Interviewer: A tyrosine sits on a loop just past a helix in our target, molybdopterin-guanine dinucleotide biosynthesis protein B from Sporosarcina. The binder is a nanobody, numbered sequentially along its chain.

The target sequence is: MGALKTLHIVGYKNSGKTTLLERWIGIVKAKGLTVAVLKHHGHAGQIELPSTITDTSRFFDKGADSTLVAGGGSAQLLLNNEPSFGALKALVTYDSPDVLLIEGFKDERGAKVVLVRSCEDWNTLQELEKIQLVIGEVDPGGYPIIKDRGDSVQLDNWFTDWLNREGHYETI

The starting nanobody is: QLQLVESGGGLVQAGGSMRLSCAASRNISDLVMGWHRQAPGKQRELVAKILFGLTKYADSVKGRFTISRDNTKNTVYLQMNSLKVEDTAVYYCAAEDYDEGKRYWGQGTQVTVSS

How do they meet?

Designer: That tyrosine is target Tyr94. The binder's CDR2 loop lies against it and the neighbouring helix, CDR1 touches target Ala87, and CDR3 reaches the helix and both ends of the target chain. All structures and binding changes here are computed from a model's assessment of each variant's interface, not measured.

Interviewer: What happens with p.Gly101Met in CDR3?

Designer: The glycine only grazes target Met1. The predicted effect is positive, and this mutant becomes the running best. Methionine rests against target Thr171 and Ile172, while binder Glu96 shifts from target Met1 to Ile172. The long nonpolar side chain probably supplies packing that glycine cannot.

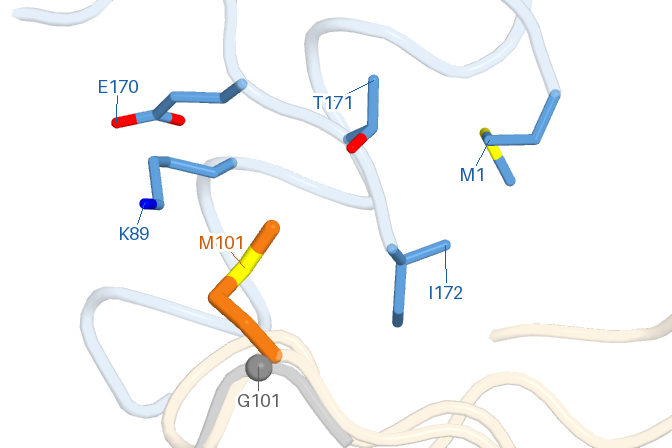
The p.Gly101Met site, with the old residue gray, the new one orange, and target residues including Met1, Thr171 and Ile172 blue. Here and below, any dashes link polar atoms that lie close in one sampled model; a bond that most other predictions lack is treated as absent in the text.

Interviewer: And p.Glu96Phe, in the same loop?

Designer: Glu96 lies against target Ile172. Predicted binding is far weaker, so glutamate stays. No reliable pose emerges, which leaves the reason open, though the ring may be too bulky.

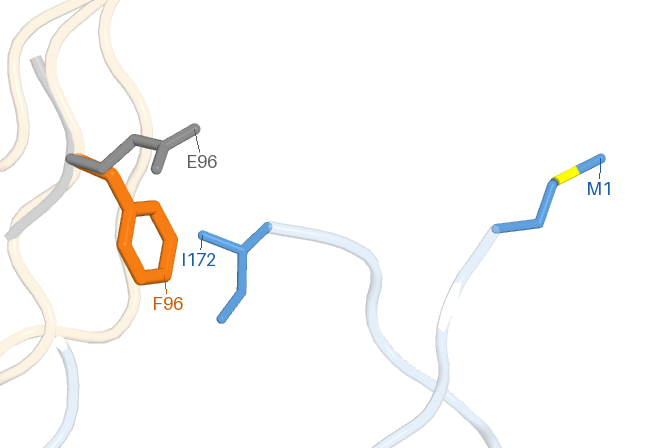
The p.Glu96Phe substitution beside target Met1 and Ile172.

Interviewer: What about p.Leu54Gln in CDR2?

Designer: Leu54 leans on target Tyr94. Glutamine is expected to reduce affinity sharply and is not kept. The complex has no dependable arrangement, but a polar amide is plausibly a poor replacement for leucine against an aromatic ring.

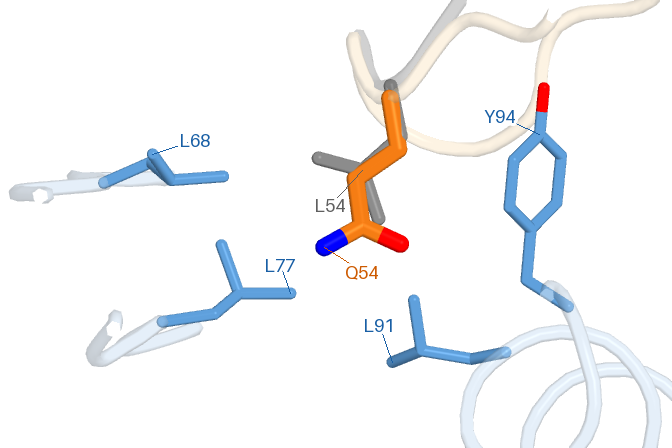
The p.Leu54Gln substitution with target Leu68, Leu77, Leu91 and Tyr94.

Interviewer: How does p.Leu54Arg compare with the running best?

Designer: It replaces the same leucine on target Tyr94, and the predicted effect is strongly negative. The binder again cannot be placed with confidence. Charge probably suits this greasy patch poorly, and leucine remains.

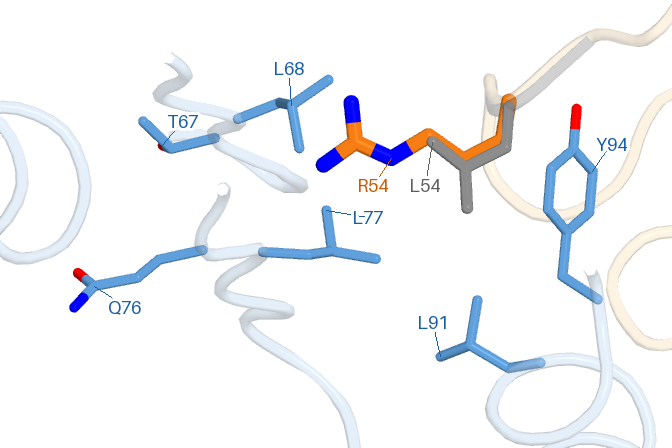
The p.Leu54Arg mutant laid onto the earlier pose, near target Leu77, Leu91 and Tyr94.

Interviewer: What does p.Tyr98Trp do in CDR3?

Designer: Tyr98 touches target Met1, Gly86, Ala90 and Ile172. Predicted binding is stronger, so tryptophan joins the running best. It covers target Gly86, Lys89, Ala90 and Ile172. Its broader ring likely fits where the small glycine and alanine leave room on the helix.

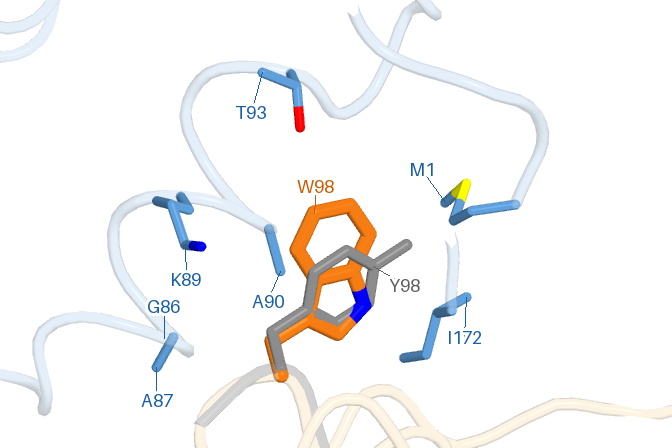
The p.Tyr98Trp substitution with target Gly86, Lys89, Ala90 and Ile172.

Interviewer: And p.Met101Glu?

Designer: Binder Met101 now contacts target Ile172. The substitution is expected to reduce affinity, so methionine stays. Glutamate forms a salt bridge with target Arg109, but neither it nor binder Glu96 rests on Ile172. The charge pair apparently fails to repay the lost packing.

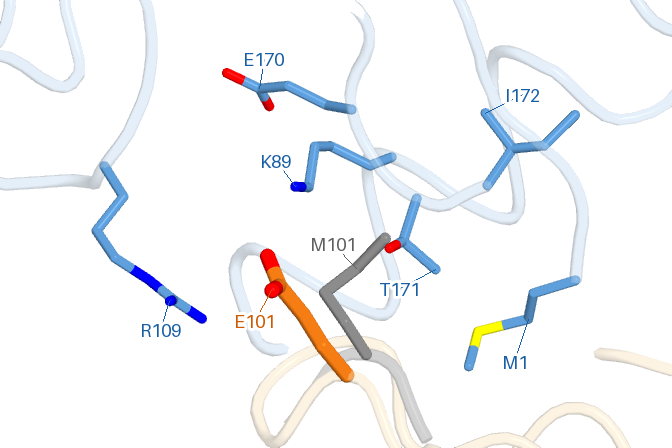
The p.Met101Glu substitution with target Arg109, Thr171 and Ile172.

Interviewer: What about p.Asp30Glu in CDR1 together with p.Gly53Val in CDR2?

Designer: Asp30 touches target Ala87, and Gly53 has no consistent partner. The predicted effect is positive, and both are carried forward. Glu30 keeps that contact, adds target Pro83, and hydrogen-bonds to the side chain and backbone of target Ser84. Val53 meets target Leu77. Longer reach and added nonpolar surface could each help, but their shares cannot be separated.

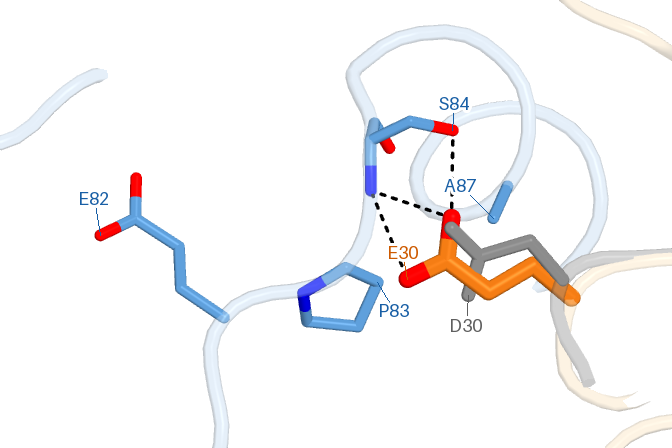
The p.Asp30Glu substitution with target Glu82, Pro83, Ser84 and Ala87.

Interviewer: How does p.Ile50Val fare in CDR2?

Designer: Ile50 just brushes target Tyr94. Predicted binding is essentially unchanged, and the running best keeps isoleucine. Valine makes the same glancing contact, so the missing carbon probably matters little to the interface.

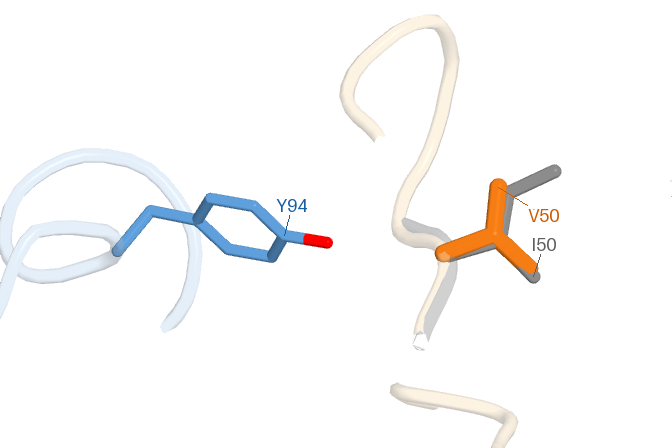
The p.Ile50Val substitution beside target Tyr94.

Interviewer: And next door, p.Leu51His?

Designer: Leu51 nestles among target Ala90, Leu91 and Tyr94. The predicted effect is strongly negative, and leucine is retained. There is no trustworthy pose to inspect, though burying a polar ring among those residues is likely to be costly.

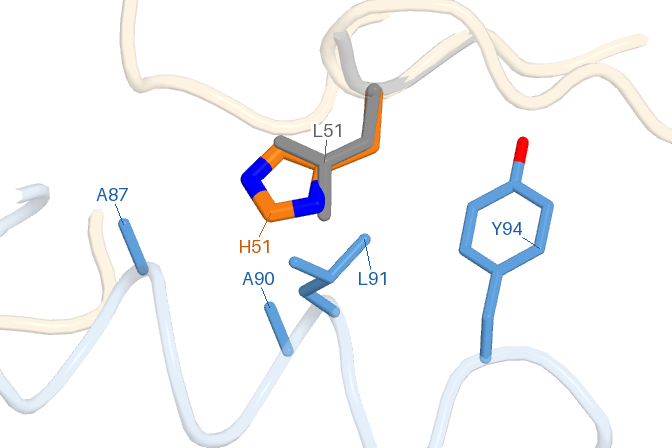
The p.Leu51His mutant laid onto the earlier pose, near target Ala90, Leu91 and Tyr94.

Interviewer: What follows from p.Lys56Pro, further along CDR2?

Designer: Lys56 lies along target Tyr94. Predicted binding is weaker, so lysine stays. Proline makes no lasting contact, binder Lys49 loses its backbone hydrogen bond with Tyr94, and binder Leu51 leaves that tyrosine. Binder Glu30 also slips off target Ala87. Such scattered losses suggest that proline distorts the backbone and shifts the fit.

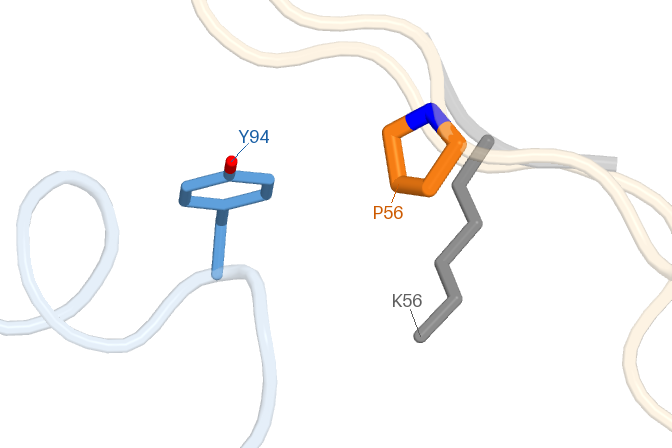
The p.Lys56Pro substitution beside target Tyr94.

Interviewer: What about p.Glu96Met?

Designer: The glutamate touches target Ile172. Methionine is expected to reduce affinity greatly and is dropped. It finds no stable partner, and binder Met101 also loses Ile172. Since phenylalanine fares badly too, glutamate may help shape CDR3, but the contacts alone don't explain so large a loss.

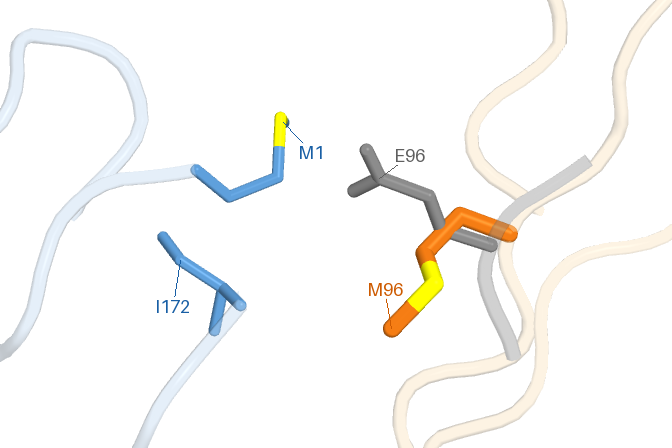
The p.Glu96Met substitution with target Met1 and Ile172.

Interviewer: And p.Leu54Gly?

Designer: In the running best, Leu54 contacts target Leu91 and Tyr94 and makes a backbone hydrogen bond with the latter. Predicted binding is much weaker, so leucine stays. No convincing pose results. Taken with glutamine and arginine, this suggests the position needs nonpolar bulk.

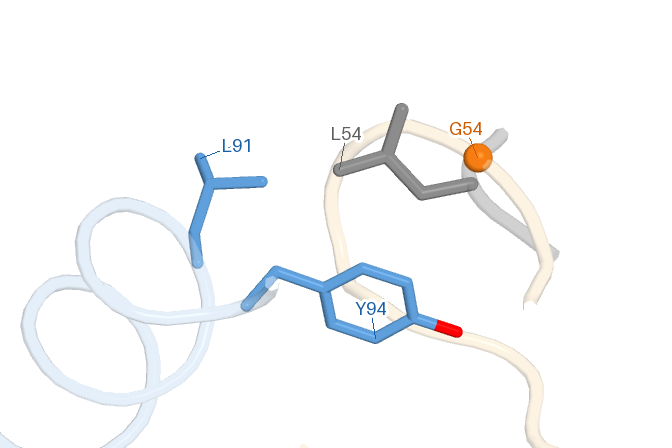
The p.Leu54Gly mutant laid onto the earlier pose, near target Leu91 and Tyr94.

Interviewer: What does p.Glu30Ala do?

Designer: Glu30 touches target Pro83 and Ala87 and hydrogen-bonds to target Ser84. The predicted effect is negative, and glutamate is kept. Alanine merely skims Ala87, and its side chain cannot form hydrogen bonds. This supports a role for glutamate, though it doesn't compare it with the original aspartate.

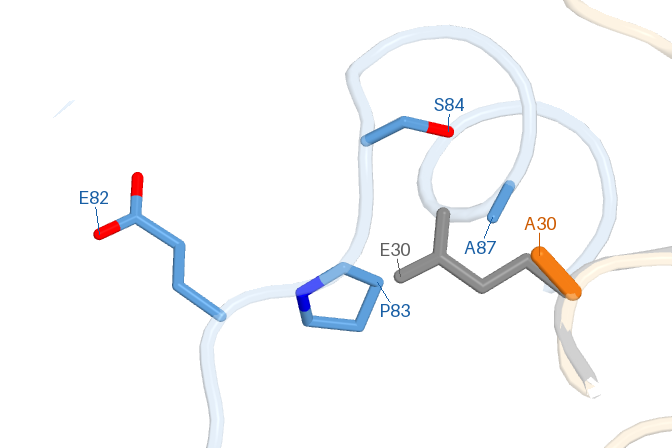
The p.Glu30Ala substitution with target Pro83, Ser84 and Ala87.

Interviewer: How about p.Trp98Tyr with p.Asp99Lys in CDR3?

Designer: Trp98 currently covers target Met1, Gly86, Lys89, Ala90 and Ile172, while Asp99 hydrogen-bonds to target Ser84 and the Gly86 backbone. Predicted binding is weaker, and neither is adopted. Tyrosine keeps Met1, Ala90 and Ile172 and makes a backbone hydrogen bond with Lys89. The new lysine trades aspartate's bonds for a salt bridge with target Glu108. Binder Glu30 and Met101 gain some packing, but binder Val53 leaves target Leu77. The smaller ring, the lost bonds at the start of the helix, or both may be responsible.

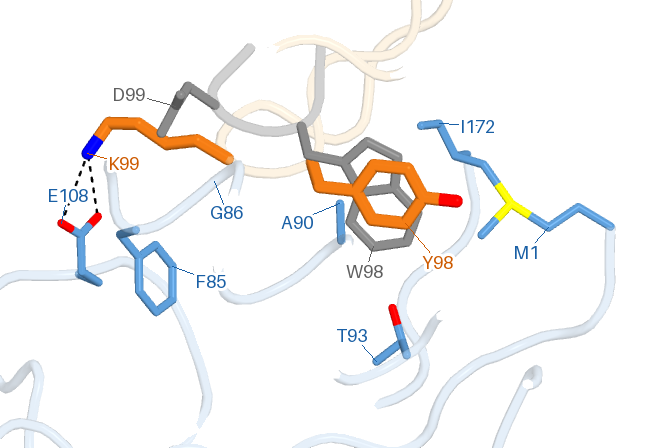
The p.Trp98Tyr and p.Asp99Lys substitutions with target Met1, Gly86, Ala90, Glu108 and Ile172.

Interviewer: And p.Glu30Lys with p.Leu51Phe?

Designer: Glu30 engages target Pro83, Ser84 and Ala87, and Leu51 meets target Ala90, Leu91 and Tyr94. The pair is expected to reduce affinity steeply and is set aside. Lysine holds no contact. Phenylalanine keeps leucine's partners and adds Ala87, yet binder Phe52, Val53 and Leu54 lose target Pro83, Leu77 and Leu91 respectively. The ring may displace its neighbours, but glutamate's hydrogen bonds vanish too, so neither substitution can take sole blame.

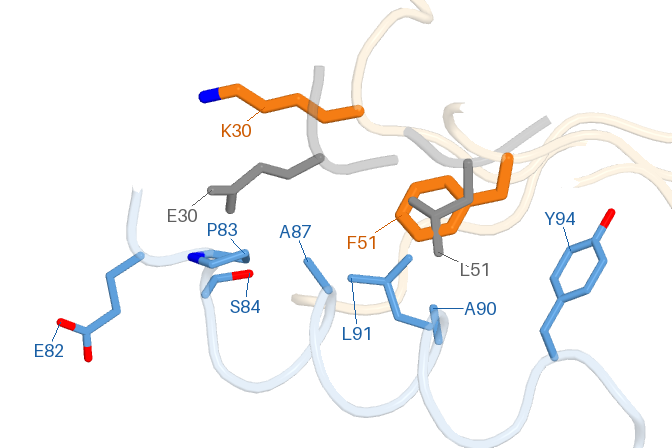
The p.Glu30Lys and p.Leu51Phe substitutions with target Pro83, Ser84, Ala87, Leu91 and Tyr94.

Interviewer: What happens with p.Trp98Arg?

Designer: Tryptophan spans the target helix, including Lys89, and both chain ends. The predicted effect is strongly negative, so it stays. Arginine still reaches target Met1, Gly86, Ala90 and Ile172, though not Lys89, and binder Met101 gains target Thr171. Those modest shifts hardly explain the drop. Perhaps a flexible, positively charged side chain near that lysine is a poor substitute for a broad ring.

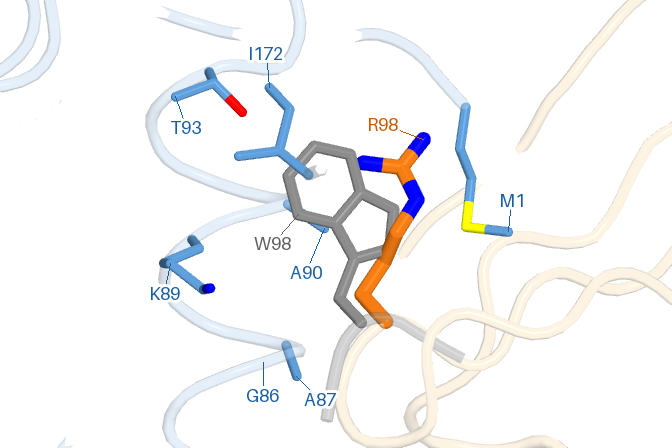
The p.Trp98Arg substitution with target Met1, Gly86, Lys89, Ala90 and Ile172.

Interviewer: What about p.Leu51Glu with the CDR3 substitution p.Arg103Gly?

Designer: Leu51 sits against target Ala90, Leu91 and Tyr94, whereas Arg103 scarcely reaches target Met1 and Ile172. Predicted binding is far weaker, and both are discarded. The binder's placement is uncertain. A charge in the nonpolar patch is a plausible cause, consistent with the histidine mutant, but losing arginine may contribute.

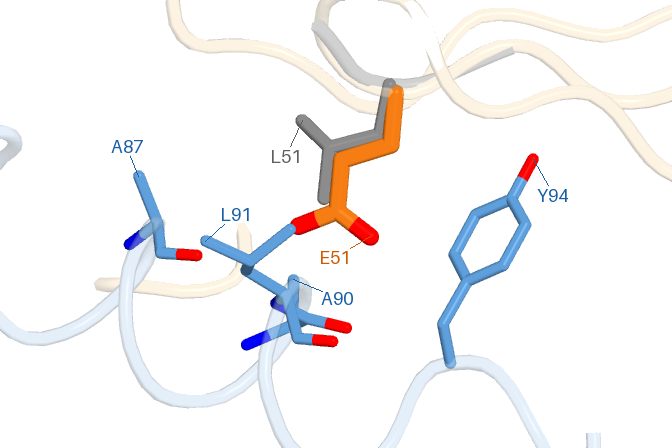
The p.Leu51Glu substitution laid onto the earlier pose, near target Ala90, Leu91 and Tyr94.

Interviewer: And p.Glu30Gly with p.Met101Glu?

Designer: Glu30 holds target Pro83, Ser84 and Ala87, and Met101 touches target Ile172. The predicted effect is negative, leaving the running best unchanged. Glycine only grazes Ala87, Glu101 does rest on Ile172 this time, and binder Val53 loses target Leu77. The single mutants at these positions suggest that either substitution could contribute.

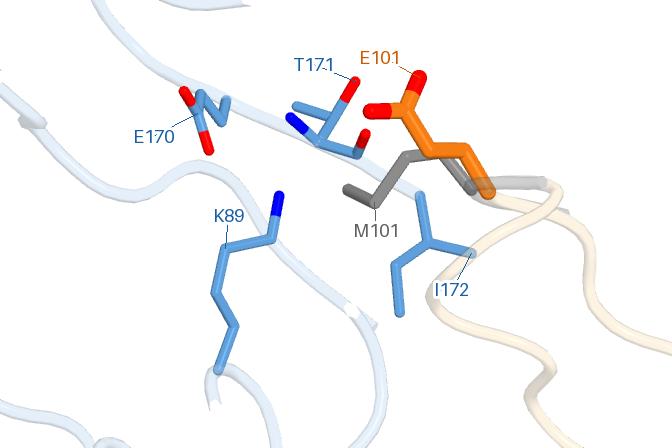
The p.Met101Glu substitution with target Lys89, Glu170, Thr171 and Ile172.

Interviewer: Which design is best overall?

Designer: The one carrying p.Asp30Glu, p.Gly53Val, p.Tyr98Trp and p.Gly101Met. Its predicted binding is far stronger than the starting nanobody's, with moderate confidence in the modelled interface.

Its sequence is: QLQLVESGGGLVQAGGSMRLSCAASRNISELVMGWHRQAPGKQRELVAKILFVLTKYADSVKGRFTISRDNTKNTVYLQMNSLKVEDTAVYYCAAEDWDEMKRYWGQGTQVTVSS

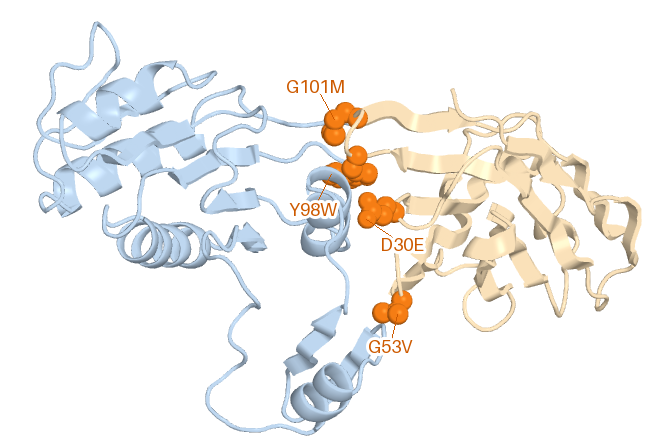
The whole final complex, with the target pale blue, the binder pale orange, and side chains that differ from the start as orange spheres.

Interviewer: So what does this target want from a binder?

Designer: The predictions favor a nonpolar CDR2 face over target Leu77, Leu79, Leu91 and Tyr94. Binder Leu51 and Leu54 are its sensitive points. Binder Phe52 and Val53 extend it, though neither is varied alone, and binder Lys49 and Lys56 also lie against the tyrosine.

In CDR3, they favor a broad aromatic ring at position 98, over target Gly86 and Ala90, and methionine at 101, against target Ile172. Acidic side chains at binder positions 30 and 99 supply hydrogen bonds around target Ser84, and glutamate is preferred at 96 for less obvious reasons.

They disfavor polar residues at binder positions 51 and 54, glycine at 54, proline at 56, large nonpolar residues at 96 and arginine at 98. Existing packing and hydrogen bonds look worth protecting, since the mutants that give them up for a new salt bridge have weaker predicted binding.